# Editing a nanobody against a RelE/StbE family toxin

The surface covered by the binder in this study was a largely helical face of the target, rich in lysine and arginine, with aromatic side chains among them. The target was a type II toxin-antitoxin mRNA interferase of the RelE/StbE family, from the Parcubacteria group; the sequence may represent one domain of the protein.

Target sequence: MHILYHKDFKKDYKKAPKKVREQFKERRTLFEQDRAHPLLEDHPLKQNWQGTRSFNINCDWRVVYRLLAEGVVEIVAMGTHHQLYGK

The binder was a nanobody of 124 residues, numbered sequentially rather than by an antibody scheme.

Starting design: QVQLVESGGGLVQAGGSLRLSCAASRRTSSIDIMAWFRQAPGKEREFVAKIKLVTGSTTYGDSVKGRFTISRDNAEYLVYLQMDSLKPEDTAVYYCAANDDVWDSNDADDYEYWGQGTQVTVSS

Here is the predicted structure of the unmutated complex.
Amino acid sequence: MHILYHKDFKKDYKKAPKKVREQFKERRTLFEQDRAHPLLEDHPLKQNWQGTRSFNINCDWRVVYRLLAEGVVEIVAMGTHHQLYGK
Amino acid sequence: QVQLVESGGGLVQAGGSLRLSCAASRRTSSIDIMAWFRQAPGKEREFVAKIKLVTGSTTYGDSVKGRFTISRDNAEYLVYLQMDSLKPEDTAVYYCAANDDVWDSNDADDYEYWGQGTQVTVSS
């Protein structure tokens, strides 16, 4: 799997707490190994995020990504459930 | 906190060679990429080279490709820049930088950790 990082995600990541950044790296490793792993809760998004998917970093923080091609993923955003989906 | 220390800068004649070193003061899981940037007087910092510490994958700036080689010593947390066929336009302060692989970038603004820089002067 080849992972690309969108500019907007890089800004989100830089602003995230250090602990959340470390947890992201752990979940990214899990995501690369097994996208179906129950902890990820990987699923498609709708409405404003249509065409993207999400997986969990922890109980609150999420990653938003899209599939560009077979084996190629672009991570486009990261944030809390409220930051990404609120209102 | 990571501290980066450059060494090996100096004065060299055109056509000569020089080897720079960068040492990380401590290991952290936050360092996946080490890079070299350079800054000539009155110019912005220019990307020179980077290496991914786990894979050894390298990328070079167009102005140095074929003349400079970046390498690593994983046991010592050292990164080297071998500079061959040096030209007067290579004269600059050379900076070591480090990042995690989320910021796999050639843009200086994306790098979190920086050394103090080492002067390289190439005389004609």

All structures and rankings here came from computed predictions of the interface, and none from measurements of binding. The starting design could not be placed on the target with confidence. Each mutant was made from the best design so far and compared with it.

## S30W

S30W, in the binder's CDR1, ranked lower than the starting design. Neither the small serine nor the bulky tryptophan gave a reliable model of the complex, so no contact could explain the drop. The edit was set aside.

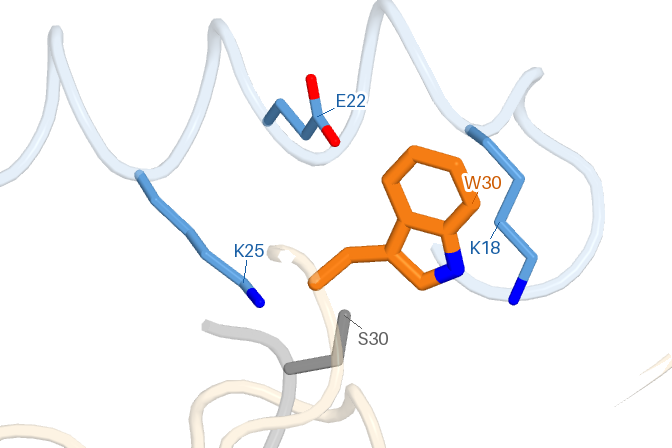
S30W near target K18, E22 and K25, with the old side chain in gray, the new one in orange and target residues in blue. In every panel, a dashed line is a polar contact in that particular model; the text follows the consensus of the predictions, so the two can differ.

## S30V

S30V scored about level with the starting design. A small, branched hydrophobic side chain at this CDR1 position left the placement of the binder uncertain, and serine was retained.

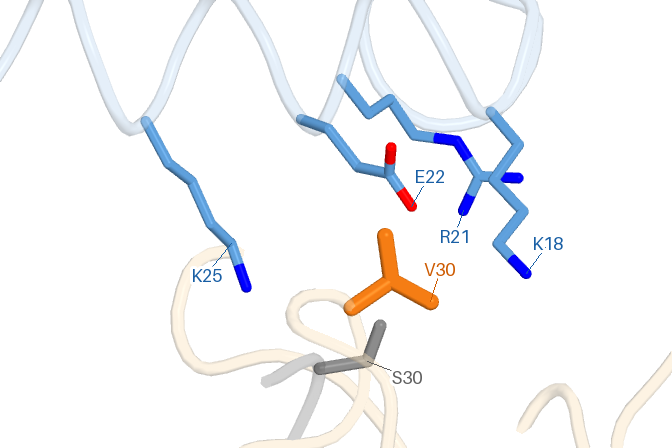
S30V shown with target K18, R21, E22 and K25.

## W103L

W103L, in CDR3, ranked far higher and became the best design so far. The binder now took up a well-defined position, with L103 resting against target K10, Y13 and K14. Although lysines end in a charge, their hydrocarbon stems can combine with a tyrosine ring to make a hydrophobic surface. Leucine probably fitted that surface where the larger, rigid tryptophan could not.

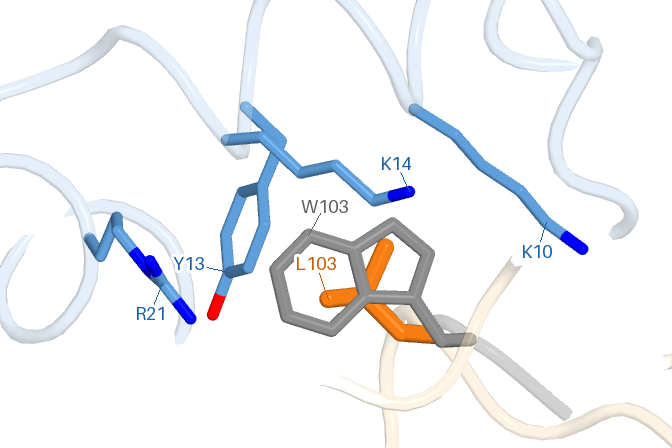
W103L shown with target K10, Y13, K14 and R21.

## D100E/D101E

The CDR3 mutant D100E/D101E scored above the best design so far, and both edits were carried forward. Each lengthened an acidic side chain by one methylene group. Like the aspartate before it, E100 packed against and hydrogen-bonded to target Y13, and formed salt bridges with R21 and K25. E101 kept the salt bridge to target R28.

The changes in contact lay elsewhere: binder D107 and D110 gained salt bridges to target K7, while binder D32 lost its link to K25. The longer side chains may have let the loop settle differently, but neither edit could be credited alone.

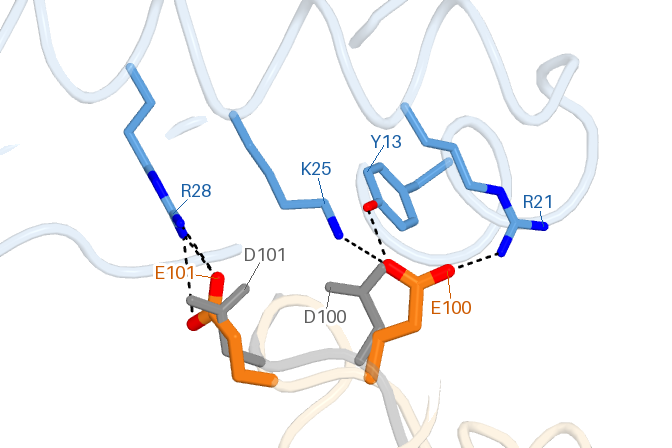
D100E/D101E shown with target Y13, R21, K25 and R28.

## S30W/Y111W

S30W/Y111W ranked higher and became the new best design so far. In CDR1, S30 had only grazed target K18, whereas W30 lay against K18, R21 and E22, whose long side chains offered a plausible bed for an indole ring. In CDR3, Y111 had made no persistent contact, and W111 only brushed target K14.

The contacts pointed toward W30, though the pair did not isolate its contribution. S30W alone had lowered the rank of the starting design, so any benefit presumably depended on the other edits now present.

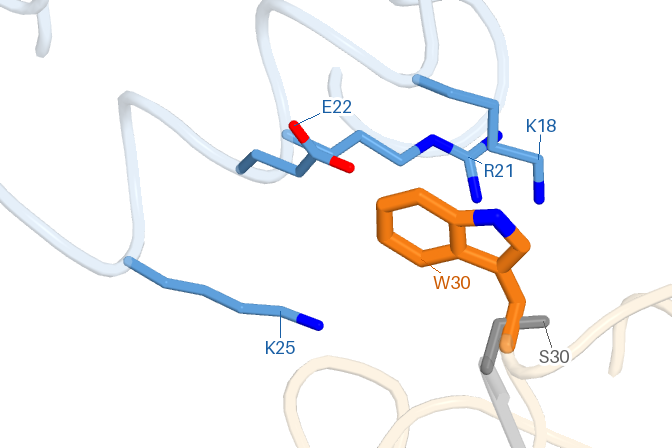
S30W shown with target K18, R21, E22 and K25.

## W30R/L103I

With W30R/L103I, the design scored far below the best so far. The model no longer settled on a trustworthy complex. Arginine put a positive charge where W30 had packed beside target K18 and R21, and isoleucine altered the shape of the side chain that had met K10, Y13 and K14. Either repulsion or poorer packing could have been responsible, and both edits were discarded.

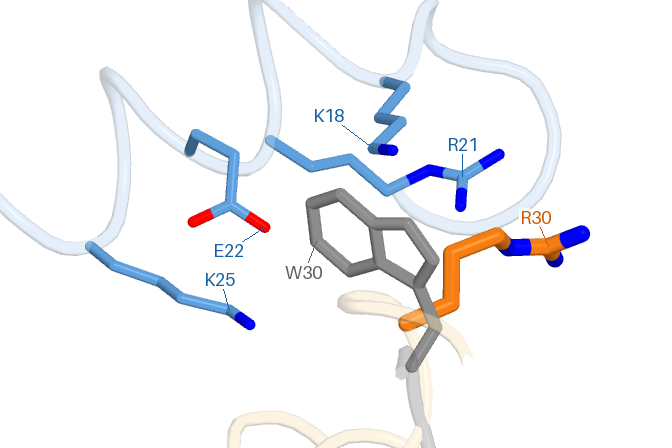
W30R shown with target K18, R21, E22 and K25.

## W30R/Y113N

W30R/Y113N ranked far lower. Its placement on the target was also uncertain. Besides replacing the CDR1 tryptophan, it shortened the CDR3 residue that had hydrogen-bonded to target K18; asparagine can form such bonds but lacks the reach of tyrosine. Sharing W30R with the previous mutant cast suspicion on the arginine without proving it the cause. W30 and Y113 stayed.

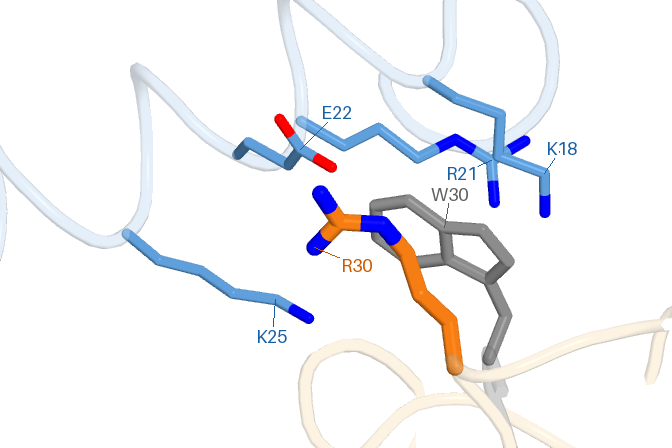
W30R, with the mutant laid onto the earlier design's pose, beside target K18, R21, E22 and K25.

## E100K/D104S

The CDR3 pair E100K/D104S fell far below the best design so far and was not kept. No dependable binding position emerged. Lysine reversed the charge of a residue that had paired with target R21 and K25, making repulsion a likely explanation. D104 had hydrogen-bonded to target K10 through backbone, a bond serine might preserve, but that edit also removed a negative charge near a basic surface.

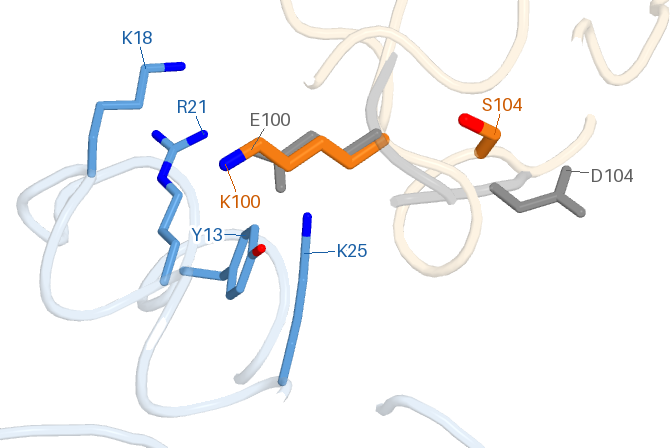
E100K/D104S, laid onto the earlier design's pose, with target Y13, K18, R21 and K25.

## V102M/L103F

V102M/L103F, also in CDR3, ranked far lower. V102 had nestled among target Y5, on a strand, and the helical F9, Y13 and F24, with L103 packing next door. Both replacements were hydrophobic but larger, and the complex could no longer be modelled confidently. Crowding at one or both positions was a reasonable inference, and the edits were dropped.

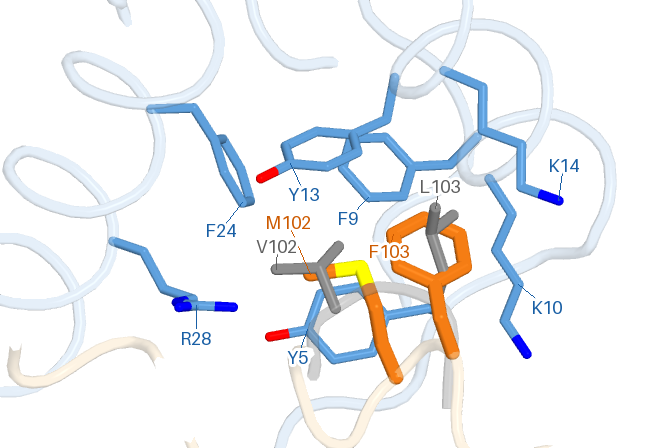
V102M/L103F shown with target Y5, F9, K10, Y13, K14, F24 and R28.

## D110L/E112N

D110L/E112N scored below the best design so far. The binder kept a defined position but gave up charge pairing in CDR3. D110 had formed salt bridges with target K7 and K10 and packed against K10; L110 only packed against K10 and K11. E112 had paired with target R21, whereas N112 rested on K14. Binder Y113 also lost its hydrogen bond to K18. The new packing apparently did not repay these losses, so both acidic residues were retained.

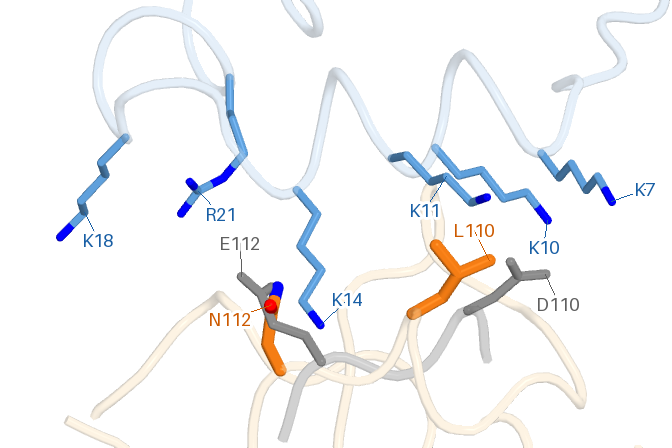
D110L/E112N shown with target K7, K10, K11, K14, K18 and R21.

## V102L/L103I

V102L/L103I ranked far lower and was set aside. Although both edits were chemically conservative, they left the binder without a reliable placement. Leucine added a carbon among the target's aromatic rings, while isoleucine moved the branch at 103 closer to the backbone. The result suggested that this part of CDR3 needed a particular shape as well as hydrophobicity.

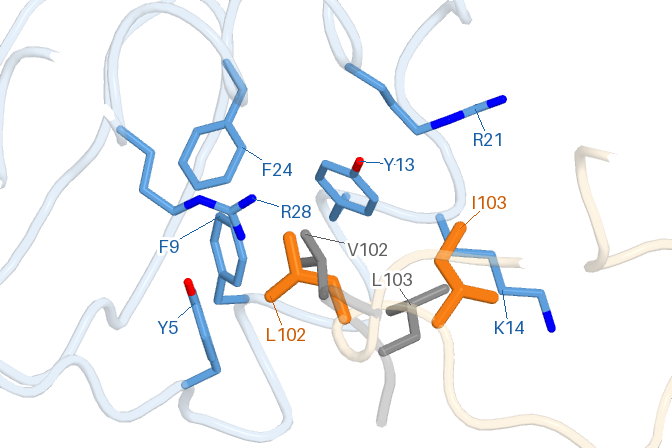
V102L/L103I shown with target Y5, F9, Y13, K14, R21, F24 and R28.

## D109S

D109S ranked about the same as the best design so far, which remained unchanged. The backbone hydrogen bond from this CDR3 position to target K14 survived, and serine added a hydrogen bond to K7. D109 had made no salt bridge, which may explain why its charge was dispensable.

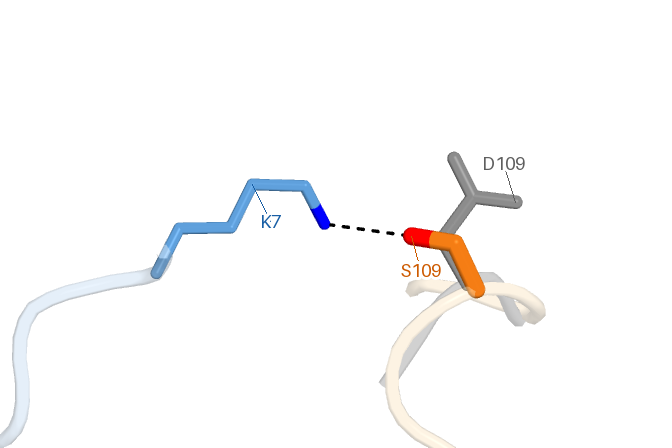
D109S shown with target K7.

## E100W/S105Y

The CDR3 mutant E100W/S105Y scored far below the best design so far. Its position on the target was unresolved. Tryptophan could not reproduce the salt bridges from E100 to target R21 and K25, and tyrosine added bulk where S105 had only lightly touched K10. Lost charge pairing, crowding or both may have mattered, and neither edit was kept.

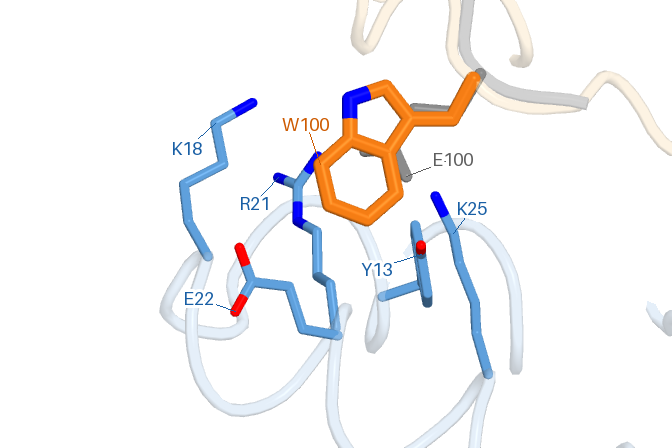
E100W, with the mutant laid onto the earlier design's pose, beside target Y13, K18, R21, E22 and K25.

## L103G

L103G ranked far lower, and leucine stayed. This single edit was enough to lose a confidently modelled complex. Glycine removed the side chain that had packed against target K10, Y13 and K14, and may also have loosened CDR3. Thus the earlier gain from W103L seemed to involve more than removing the bulk of tryptophan.

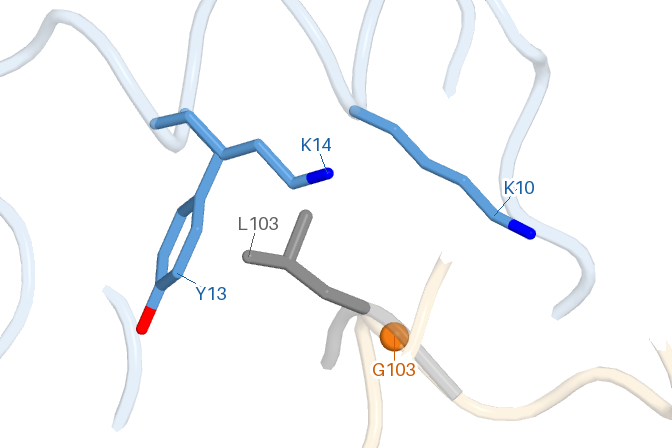
L103G shown with target K10, Y13 and K14.

## L103I/D104N

L103I/D104N scored far below the best design so far and was discarded. This time the complex remained defined. I103 still packed against target Y13 and K14 but no longer against K10, while N104 preserved the backbone hydrogen bond to K10. Binder D110 lost its salt bridges to K7 and K10 and its packing against K10, although binder D32 regained its salt bridge to K25. A change in branching or charge apparently disturbed the loop around target K10, but the two effects could not be separated.

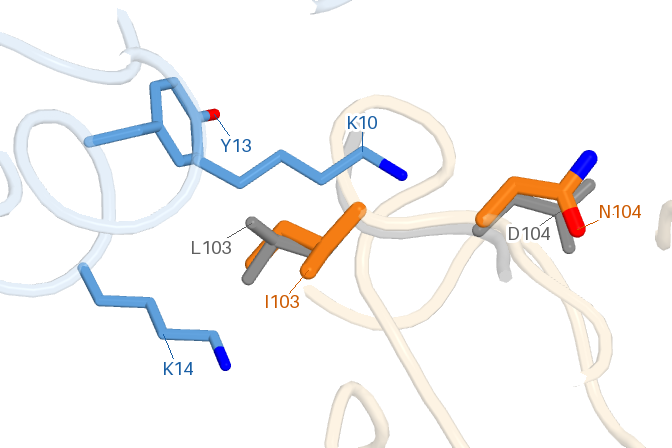
L103I/D104N shown with target K10, Y13 and K14.

## L103S

L103S ranked far lower and was not carried forward. As with glycine, the binder could not be placed with confidence. A short, polar serine was probably unable to cover the ring of target Y13 and the stems of K10 and K14 as leucine had.

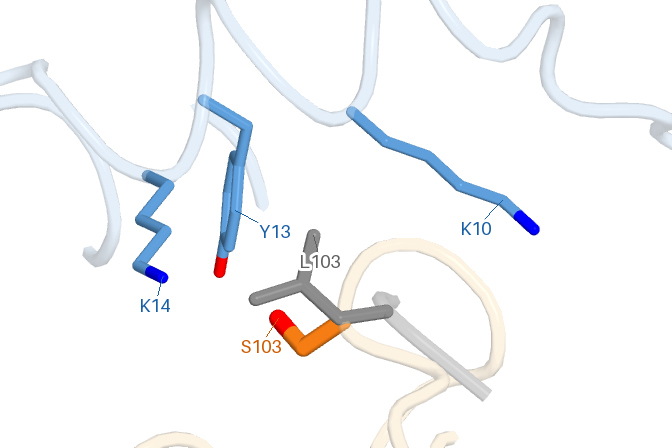
L103S shown with target K10, Y13 and K14.

## The best design overall

The best design was S30W/D100E/D101E/W103L/Y111W. It ranked far higher than the starting design and had a confidently predicted interface.

Final design: QVQLVESGGGLVQAGGSLRLSCAASRRTSWIDIMAWFRQAPGKEREFVAKIKLVTGSTTYGDSVKGRFTISRDNAEYLVYLQMDSLKPEDTAVYYCAANEEVLDSNDADDWEYWGQGTQVTVSS

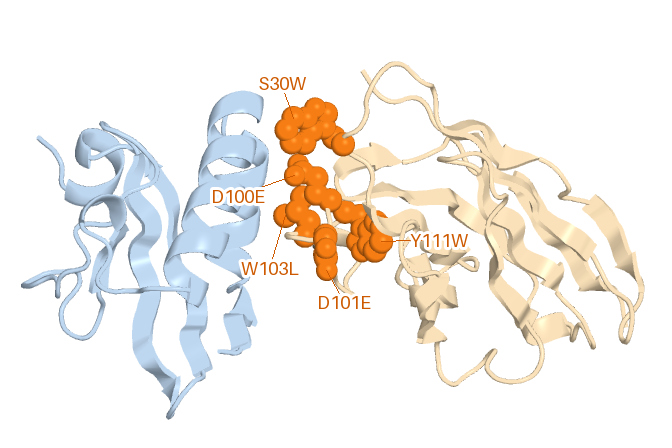
The whole final complex, with the target in pale blue, the binder in pale orange and side chains that differ from the start as orange spheres.

## What the predictions favored against this target

The predictions favored a closely fitted hydrophobic center in CDR3. Binder V102 sat among target Y5, F9, Y13 and F24, and L103 covered K10, Y13 and K14. The evidence was clearest at 103, where leucine far outranked tryptophan, glycine and serine in single edits. Isoleucine or phenylalanine there, and larger residues at 102, also fared badly, though only in paired edits.

Around this center, the models favored acidic side chains facing the target's positive charges: binder E100 against R21 and K25, D107 against K7, D110 against K7 and K10, and E112 against R21. Binder D104 and D109 supplied backbone hydrogen bonds, and 109 tolerated serine. At the target's K18 end, binder Y113 contributed a hydrogen bond and W30 a broad aromatic surface, although tryptophan at 30 appeared in a higher-ranking mutant only after CDR3 had been edited.

The changes to avoid, by these predictions, were adding positive charge beside the target's lysines and arginines, removing acids engaged in salt bridges, and altering the size or branching of the valine and leucine at the center.